User: The target is a ketosteroid isomerase-related protein from Lactobacillaceae.

Target sequence: MNNTDLPQVINQFVEYTNSENSKDFINLFAEEAILNDWGRIFKGRDSISEWNKNENIGKKSRFQILDSHETAVNNWMVQIKVNGNGFNGTGPMEFKISDNHILSIRILPN

Starting minibinder: MNREQRAILRQLLRAAQGLREALVEYKNGEANAGNVSKHAKYVAVVYKEARAAGIDVDFSEYLDDIQDMIDEKLDDVDFFIRVSEELIEIVEGA

In silico complex, binder last:
């Protein structure tokens, strides 16, 4: 699904995961960004880089955007299908963004 | 029990039920060990929240088994299905 209104940083999050571009992936995040994976909290680029290595790009995750909507200015709910060597399933990811950077992602159980 | 504690307890029940379902899917070849691991991690997270909230639920007998599922050490899946059923019963009795 292509959504021309979806912020570029969210499209890049999916693109860089799918292309295993960890360097550009990490640079999408604000320095103090927070990633919440089913209640597990990863704060800052170093911590998010560990999550990416252990559970995301390092597990060859592939993302397909199924749907998205803006819940408030710069807050987006994105339904993502995940396939890979780790988690496989579909669920929402809530993005908060500012100035072309991700401030937070909350990955929710479906 | 207050509203927040009831909500956490419902979340823990849902987490344990989700783990059981993930194990059944794994047994049937419908899901991988990584999917079981993610559900086991979620059980652990919500259990910690339940304990911090003062909810009288005790998974201590099964913590090593939960860790084995997190680590994808699933050599006896029927055993882990029984573990998940015990977790559900503990939550239902709280």
């Amino acid at each position: 699904m292509n959504n021309t209104d979806l912020p570029q940083v969210i499209n890049q999050f999916v693109e860089y995961t799918n292309s295993e571009n960890s360097k550009d992936f990490i640079n999408l995040f604000a320095e103090e960004a927070i990633l919440n994976d089913w209640g597990r909290i990863f704060k800052g680029r170093d911590s998010i880089s560990e999550w990416n290595k252990n559970e995301n790009i390092g597990k060859k995750s592939r993302f397909q955007i199924l749907d998205s909507h803006e819940t408030a200015v710069n807050n987006w709910m994105v339904q993502i299908k995940v396939n890979g060597n780790g988690f496989n399933g579909t669920g929402p990811m809530e993005f908060k963004i500012s100035d072309n950077h991700i401030l937070s992602i909350r990955i929710l159980p479906n | 029990m207050n509203r927040e504690q009831r909500a956490i307890l419902r979340q823990l029940l849902r987490a344990a039920q989700g783990l059981r379902e993930a194990l059944v899917e794994y047994k049937n070849g419908e899901a991988n060990a990584g999917n079981v691991s993610k559900h086991a991690k979620y059980v652990a997270v919500v259990y910690k929240e339940a304990r911090a909230a003062g909810i009288d639920v005790d998974f201590s007998e099964y913590l090593d088994d939960i860790q084995d599922m997190i680590d994808e050490k699933l050599d006896d899946v029927d055993f882990f299905i029984r573990v998940s059923e015990e977790l559900i019963e503990i939550v239902e009795g709280a």

All structures here are modeled, so every binding effect is a prediction rather than a measurement.

With the best design so far as the template, is the binder variant K38P+V45I an improvement or a regression?

Model: A large predicted regression. In the template's helix 2, K38 forms a salt bridge with target D37 and lies against W38 and F87, while V45 rests on target G39 and R40. The variant has no reliable placement. Proline removes the charge and may distort the helix, though V45I could also contribute.

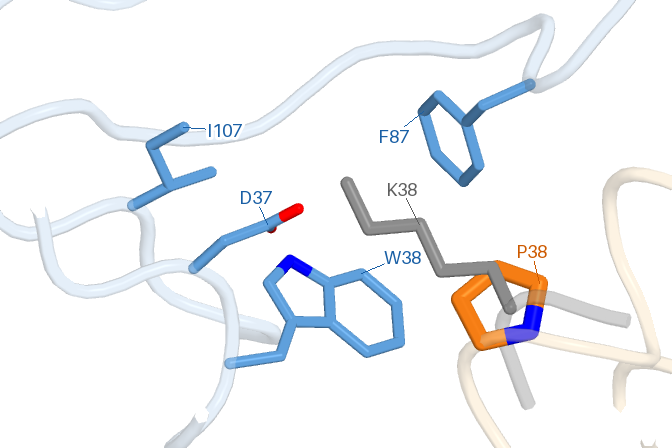
K38P near target D37, W38, F87 and I107, with the old side chain gray, the new one orange and target residues blue. In every panel, a dashed line is a polar contact in that particular model; the text follows the consensus of the predictions, so the two can differ.

User: Up, down or flat: binding after R14H+N32Q?

Model: Far down, by prediction. Binder position 14, in helix 1, has no stable target contact either way. Loop residue N32 hydrogen-bonds to the target's G86 backbone, whereas the longer glutamine bonds to N88. That swap does not clearly explain such a drop.

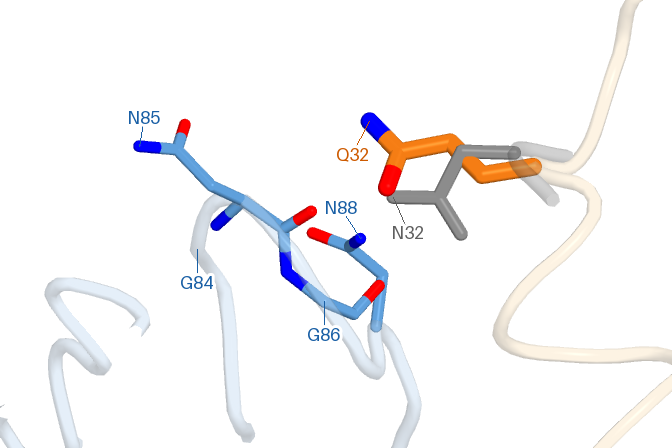
N32Q beside target G84, N85, G86 and N88.

User: Would I regret ordering Y42R+E72K?

Model: Probably; predicted binding gets much worse, and the binder's position becomes uncertain. Its Y42, in helix 2, sits against target W38 and P109, and loop residue E72 grazes target K59. Arginine may suit those nonpolar rings poorly, and K72 could repel K59.

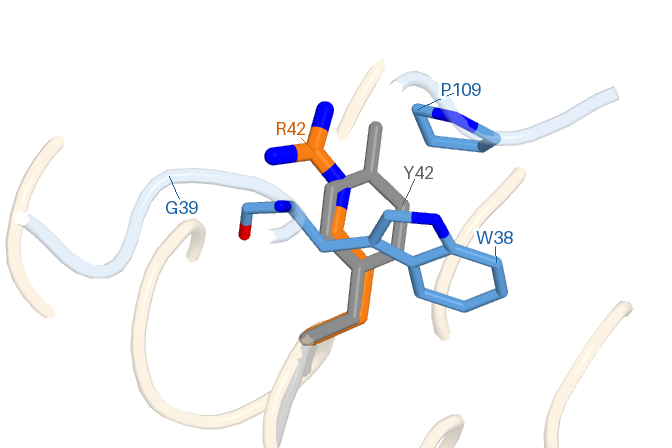
Y42R, laid onto the template's pose, near target W38, G39 and P109.

User: What verdict would you give K38V+Y42I?

Model: Strongly unfavorable in the model, with no dependable docking. Both original side chains touch target W38. The shorter, branched replacements probably cover it less well, and valine cannot pair with target D37.

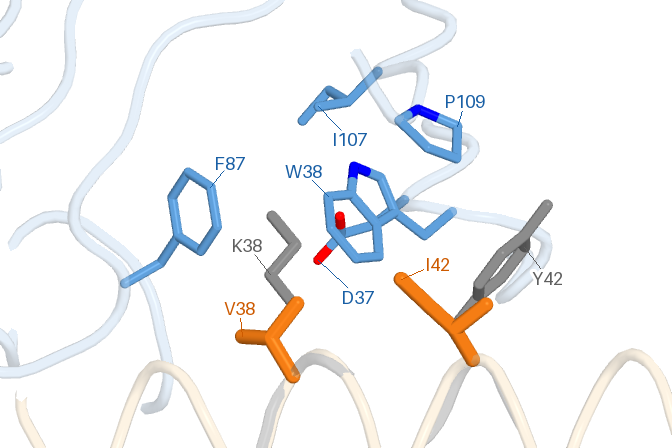
K38V+Y42I, laid onto the template's pose, near target D37, W38, F87, I107 and P109.

User: What is the expected outcome of N35Y+E72Q?

Model: Likely much impaired. Binder N35, in helix 2, only brushes target G86, F87 and N88. Tyrosine settles against F87, and binder N32 gains contact with N88, while Q72 loses the faint touch on K59. These mostly added contacts do not explain the loss.

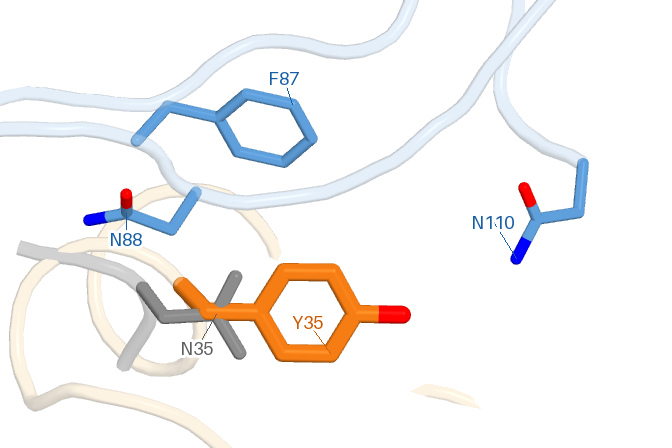
N35Y beside target F87, N88 and N110.

User: Does K38L+Y42M weaken or strengthen the grip?

Model: It greatly weakens the predicted grip, leaving no trustworthy pose. Both replacements are hydrophobic, but they give up the charge that pairs with target D37 and the ring that meets W38 and P109. Greasiness alone appears insufficient here.

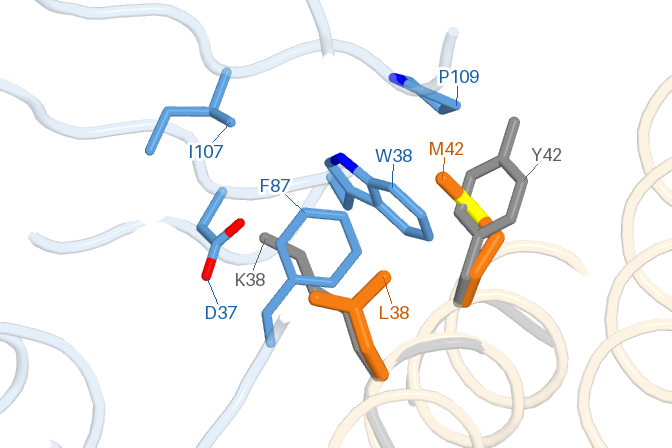
K38L+Y42M, laid onto the template's pose, near target D37, W38, F87, I107 and P109.

User: Is N35A+Y42I an improvement or a regression?

Model: A large computed regression, again without a reliable placement. Alanine removes a lightly contacting amide, and isoleucine replaces the ring against target W38 and P109. Losing the binder's Y42 is a recurring suspect, although never tested alone.

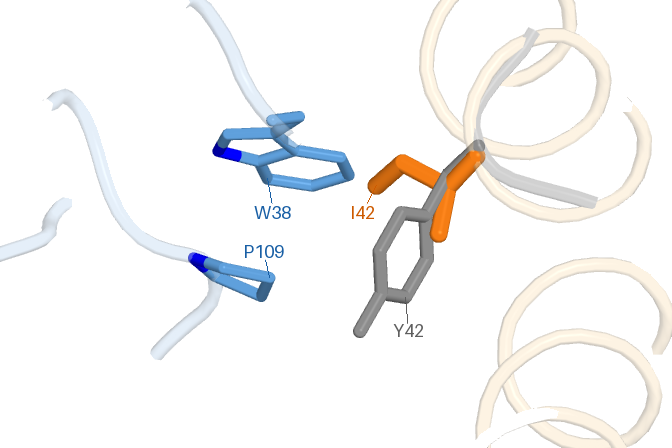
Y42I, laid onto the template's pose, near target W38 and P109.

User: Up, down or flat after N32K+D68E?

Model: Up, in the prediction, and this variant becomes the template. Binder position 32 trades its hydrogen bond with the target's G86 backbone for one with the G84 backbone, and also leans on N88. Lysine's reach may suit this loop. Position 68, in helix 3, has no lasting target contact either way, but its contribution cannot be excluded.

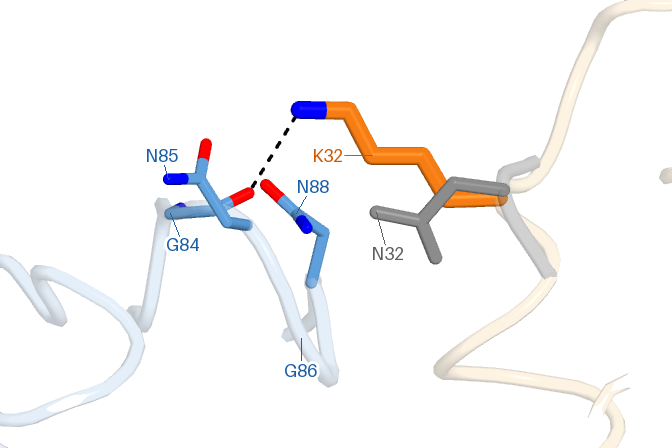
N32K beside target G84, N85, G86 and N88.

User: Would I regret ordering K32N+E86A?

Model: Probably; modeled binding falls sharply and the pose becomes uncertain. The reversion removes the lysine that reaches target G84 and N88. Yet the starting design docks with N32, so losing the binder's E86 may matter too, although that helix 4 residue makes no stable target contact.

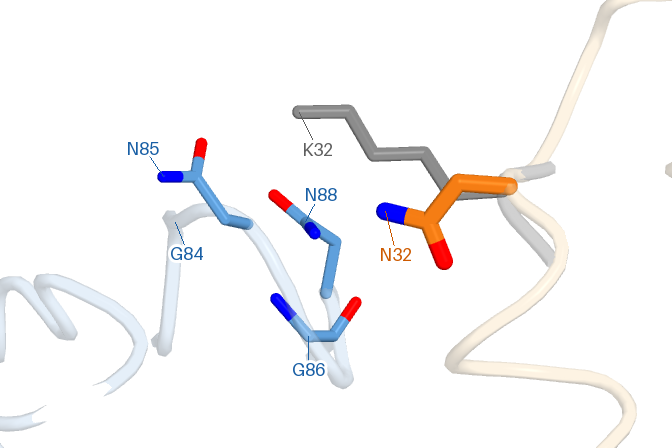
K32N, laid onto the template's pose, near target G84, N85, G86 and N88.

User: What is your verdict on K41S+V45D?

Model: Strongly unfavorable, as predicted. Binder K41, in helix 2, forms a salt bridge with target E55 and lies along R40 despite their like charges. Serine keeps neither contact. D45 only skims R40, where valine sits against both G39 and R40, so an opposite charge seems not to compensate for lost packing.

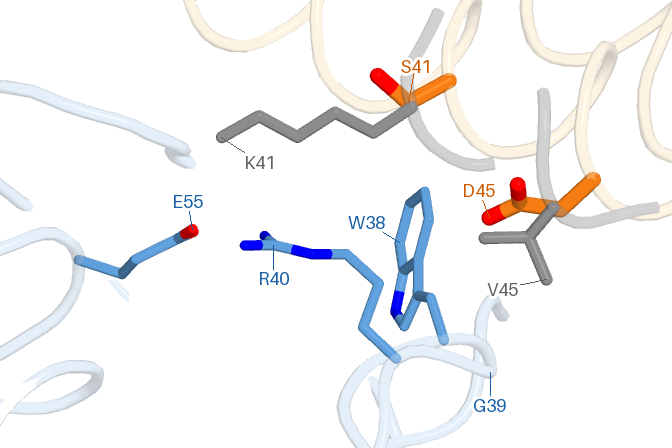
K41S+V45D near target W38, G39, R40 and E55.

User: What outcome is expected for Q11E+L23A?

Model: Likely improved, and it becomes the template, retaining N32K+D68E. Both positions lie in the binder's helix 1, with no persistent target contact before or after. Direct contacts do not explain the gain; an effect on the binder's fold or overall charge is possible.

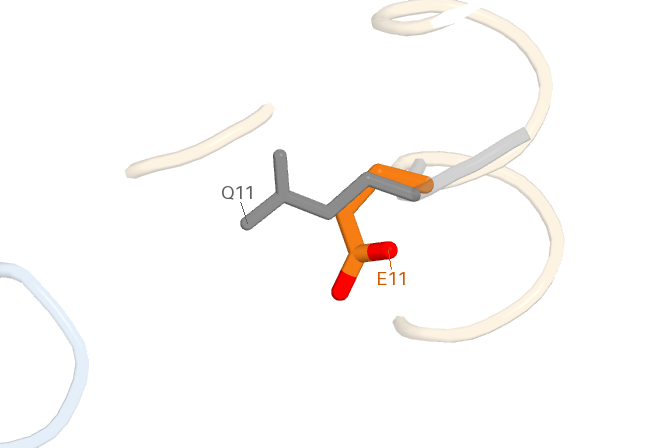
Q11E, with no target residue close enough to be drawn.

User: Does K41F+E72K weaken or strengthen the grip?

Model: The model has it much weaker. F41 still lies against target R40 and removes the like-charge pairing, but forfeits the E55 salt bridge. Binder V45 also loses R40, and position 72 no longer grazes K59. The bridge may be worth more than relief from repulsion.

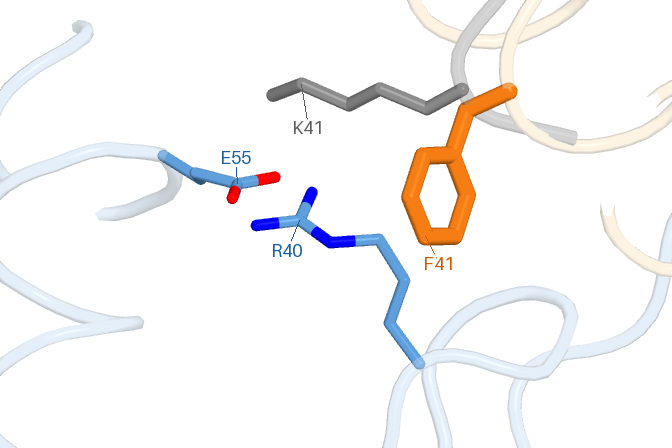
K41F beside target R40 and E55.

User: Is K32R+K38E an improvement or a regression?

Model: A predicted regression, though milder than the earlier ones. In this template, binder K32 retains only its contact with target N88; arginine keeps that and bonds to the G84 backbone. E38 still lies against W38 and F87, but exchanges the D37 salt bridge for one with R40 and sits near acidic D37 and E55. That repulsion plausibly outweighs the gains.

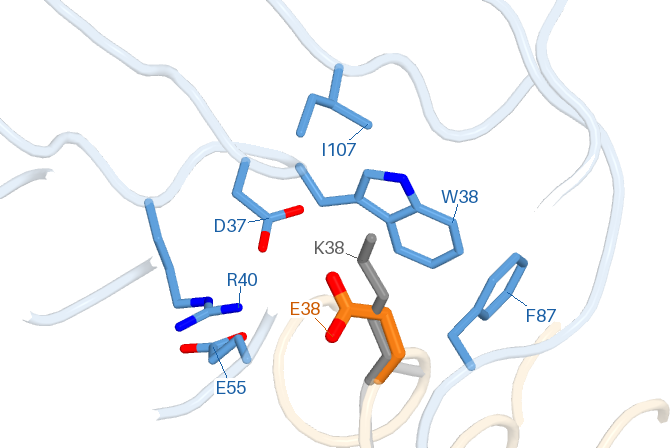
K38E among target D37, W38, R40, E55, F87 and I107.

User: Up, down or flat after G34F+V45T?

Model: Far down, as computed. Binder G34, in helix 2, scarcely meets target G86 and F87, while phenylalanine presses against both, plus E55 and K59. The more polar T45 keeps G39 but loses R40. Crowding at 34 or weaker packing at 45 could be responsible.

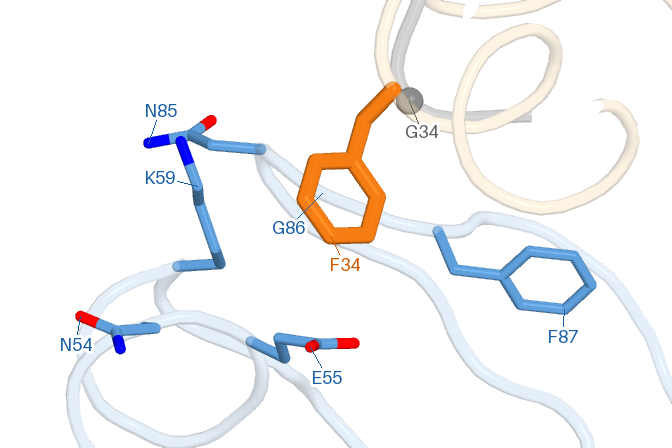
G34F near target N54, E55, K59, N85, G86 and F87.

User: Would I regret ordering N35Q+K41A?

Model: Probably; expected binding is much worse. In this template, binder N35 nestles against target F87 and N88 and hydrogen-bonds to the N88 backbone. Glutamine keeps the bond and F87 but loses the N88 packing. A41 gives up E55 and hardly reaches R40. Binder K32 also shifts from N88 to bond with and lean on N85, and V45 loses R40, suggesting a wider disturbance.

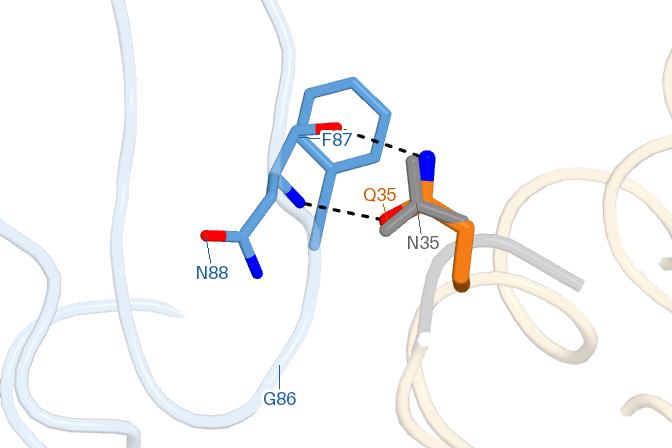
N35Q beside target G86, F87 and N88.

User: What verdict does N35L+K38H get?

Model: Strongly unfavorable by prediction, with no dependable pose. Leucine has no side-chain group for hydrogen bonding to target N88, and histidine, shorter than lysine and mostly neutral, is probably a poor partner for D37.

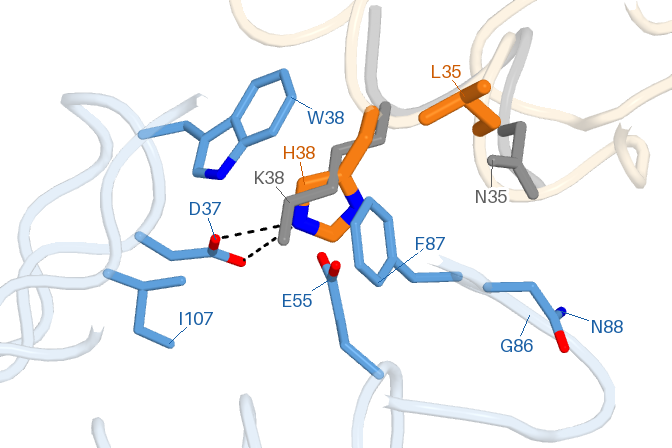
N35L+K38H, laid onto the template's pose, near target D37, W38, E55, G86, F87, N88 and I107.

User: What is the expected outcome of K41P+E72P?

Model: Likely much impaired. P41 loses target R40 and E55, and P72 loses the light touch on K59. Binder K32 also parts from N88, and V45 from R40. Proline may bend helix 2 as well as removing a salt bridge.

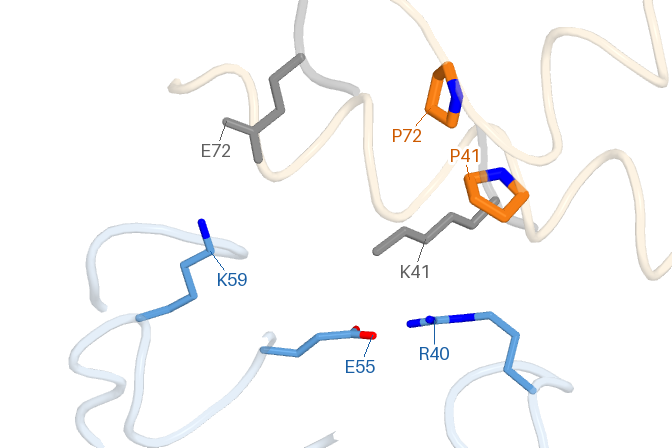
K41P+E72P near target R40, E55 and K59.

User: Which design is best overall?

Model: The template carrying Q11E+L23A+N32K+D68E. It is predicted to bind far better than the start, with a confidently modeled interface.

Final sequence: MNREQRAILRELLRAAQGLREAAVEYKNGEAKAGNVSKHAKYVAVVYKEARAAGIDVDFSEYLDDIQEMIDEKLDDVDFFIRVSEELIEIVEGA

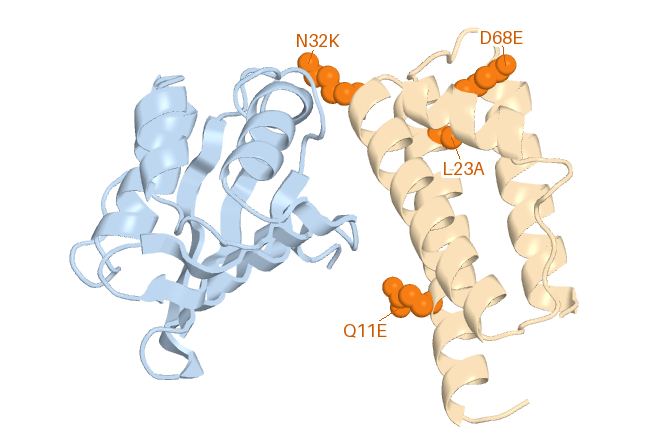
The final complex, with the target pale blue, the binder pale orange and side chains that differ from the start as orange spheres.

User: What does this target want from a binder?

Model: The predictions favor an intact helix 2 presenting two lysines and a tyrosine. Binder K38 pairs with target D37 while covering W38 and F87, and K41 pairs with E55 while lying along R40. Binder Y42 supplies a ring against W38 and P109. H39, never varied, also touches W38, and V45 offers a small nonpolar surface to G39 and R40.

At the target's loop, the predictions favor a long lysine at binder position 32 against N88, glycine at 34, and a compact asparagine at 35 that meets F87 and bonds to the N88 backbone.

They argue against proline in helix 2, uncharged replacements for K38 or K41, an acid at 38, losing the ring at 42, polar residues at 45 and bulky rings at 34 or 35. Extra contacts alone do not ensure better predicted binding. Because every variant changes two residues, each single-position preference remains an inference.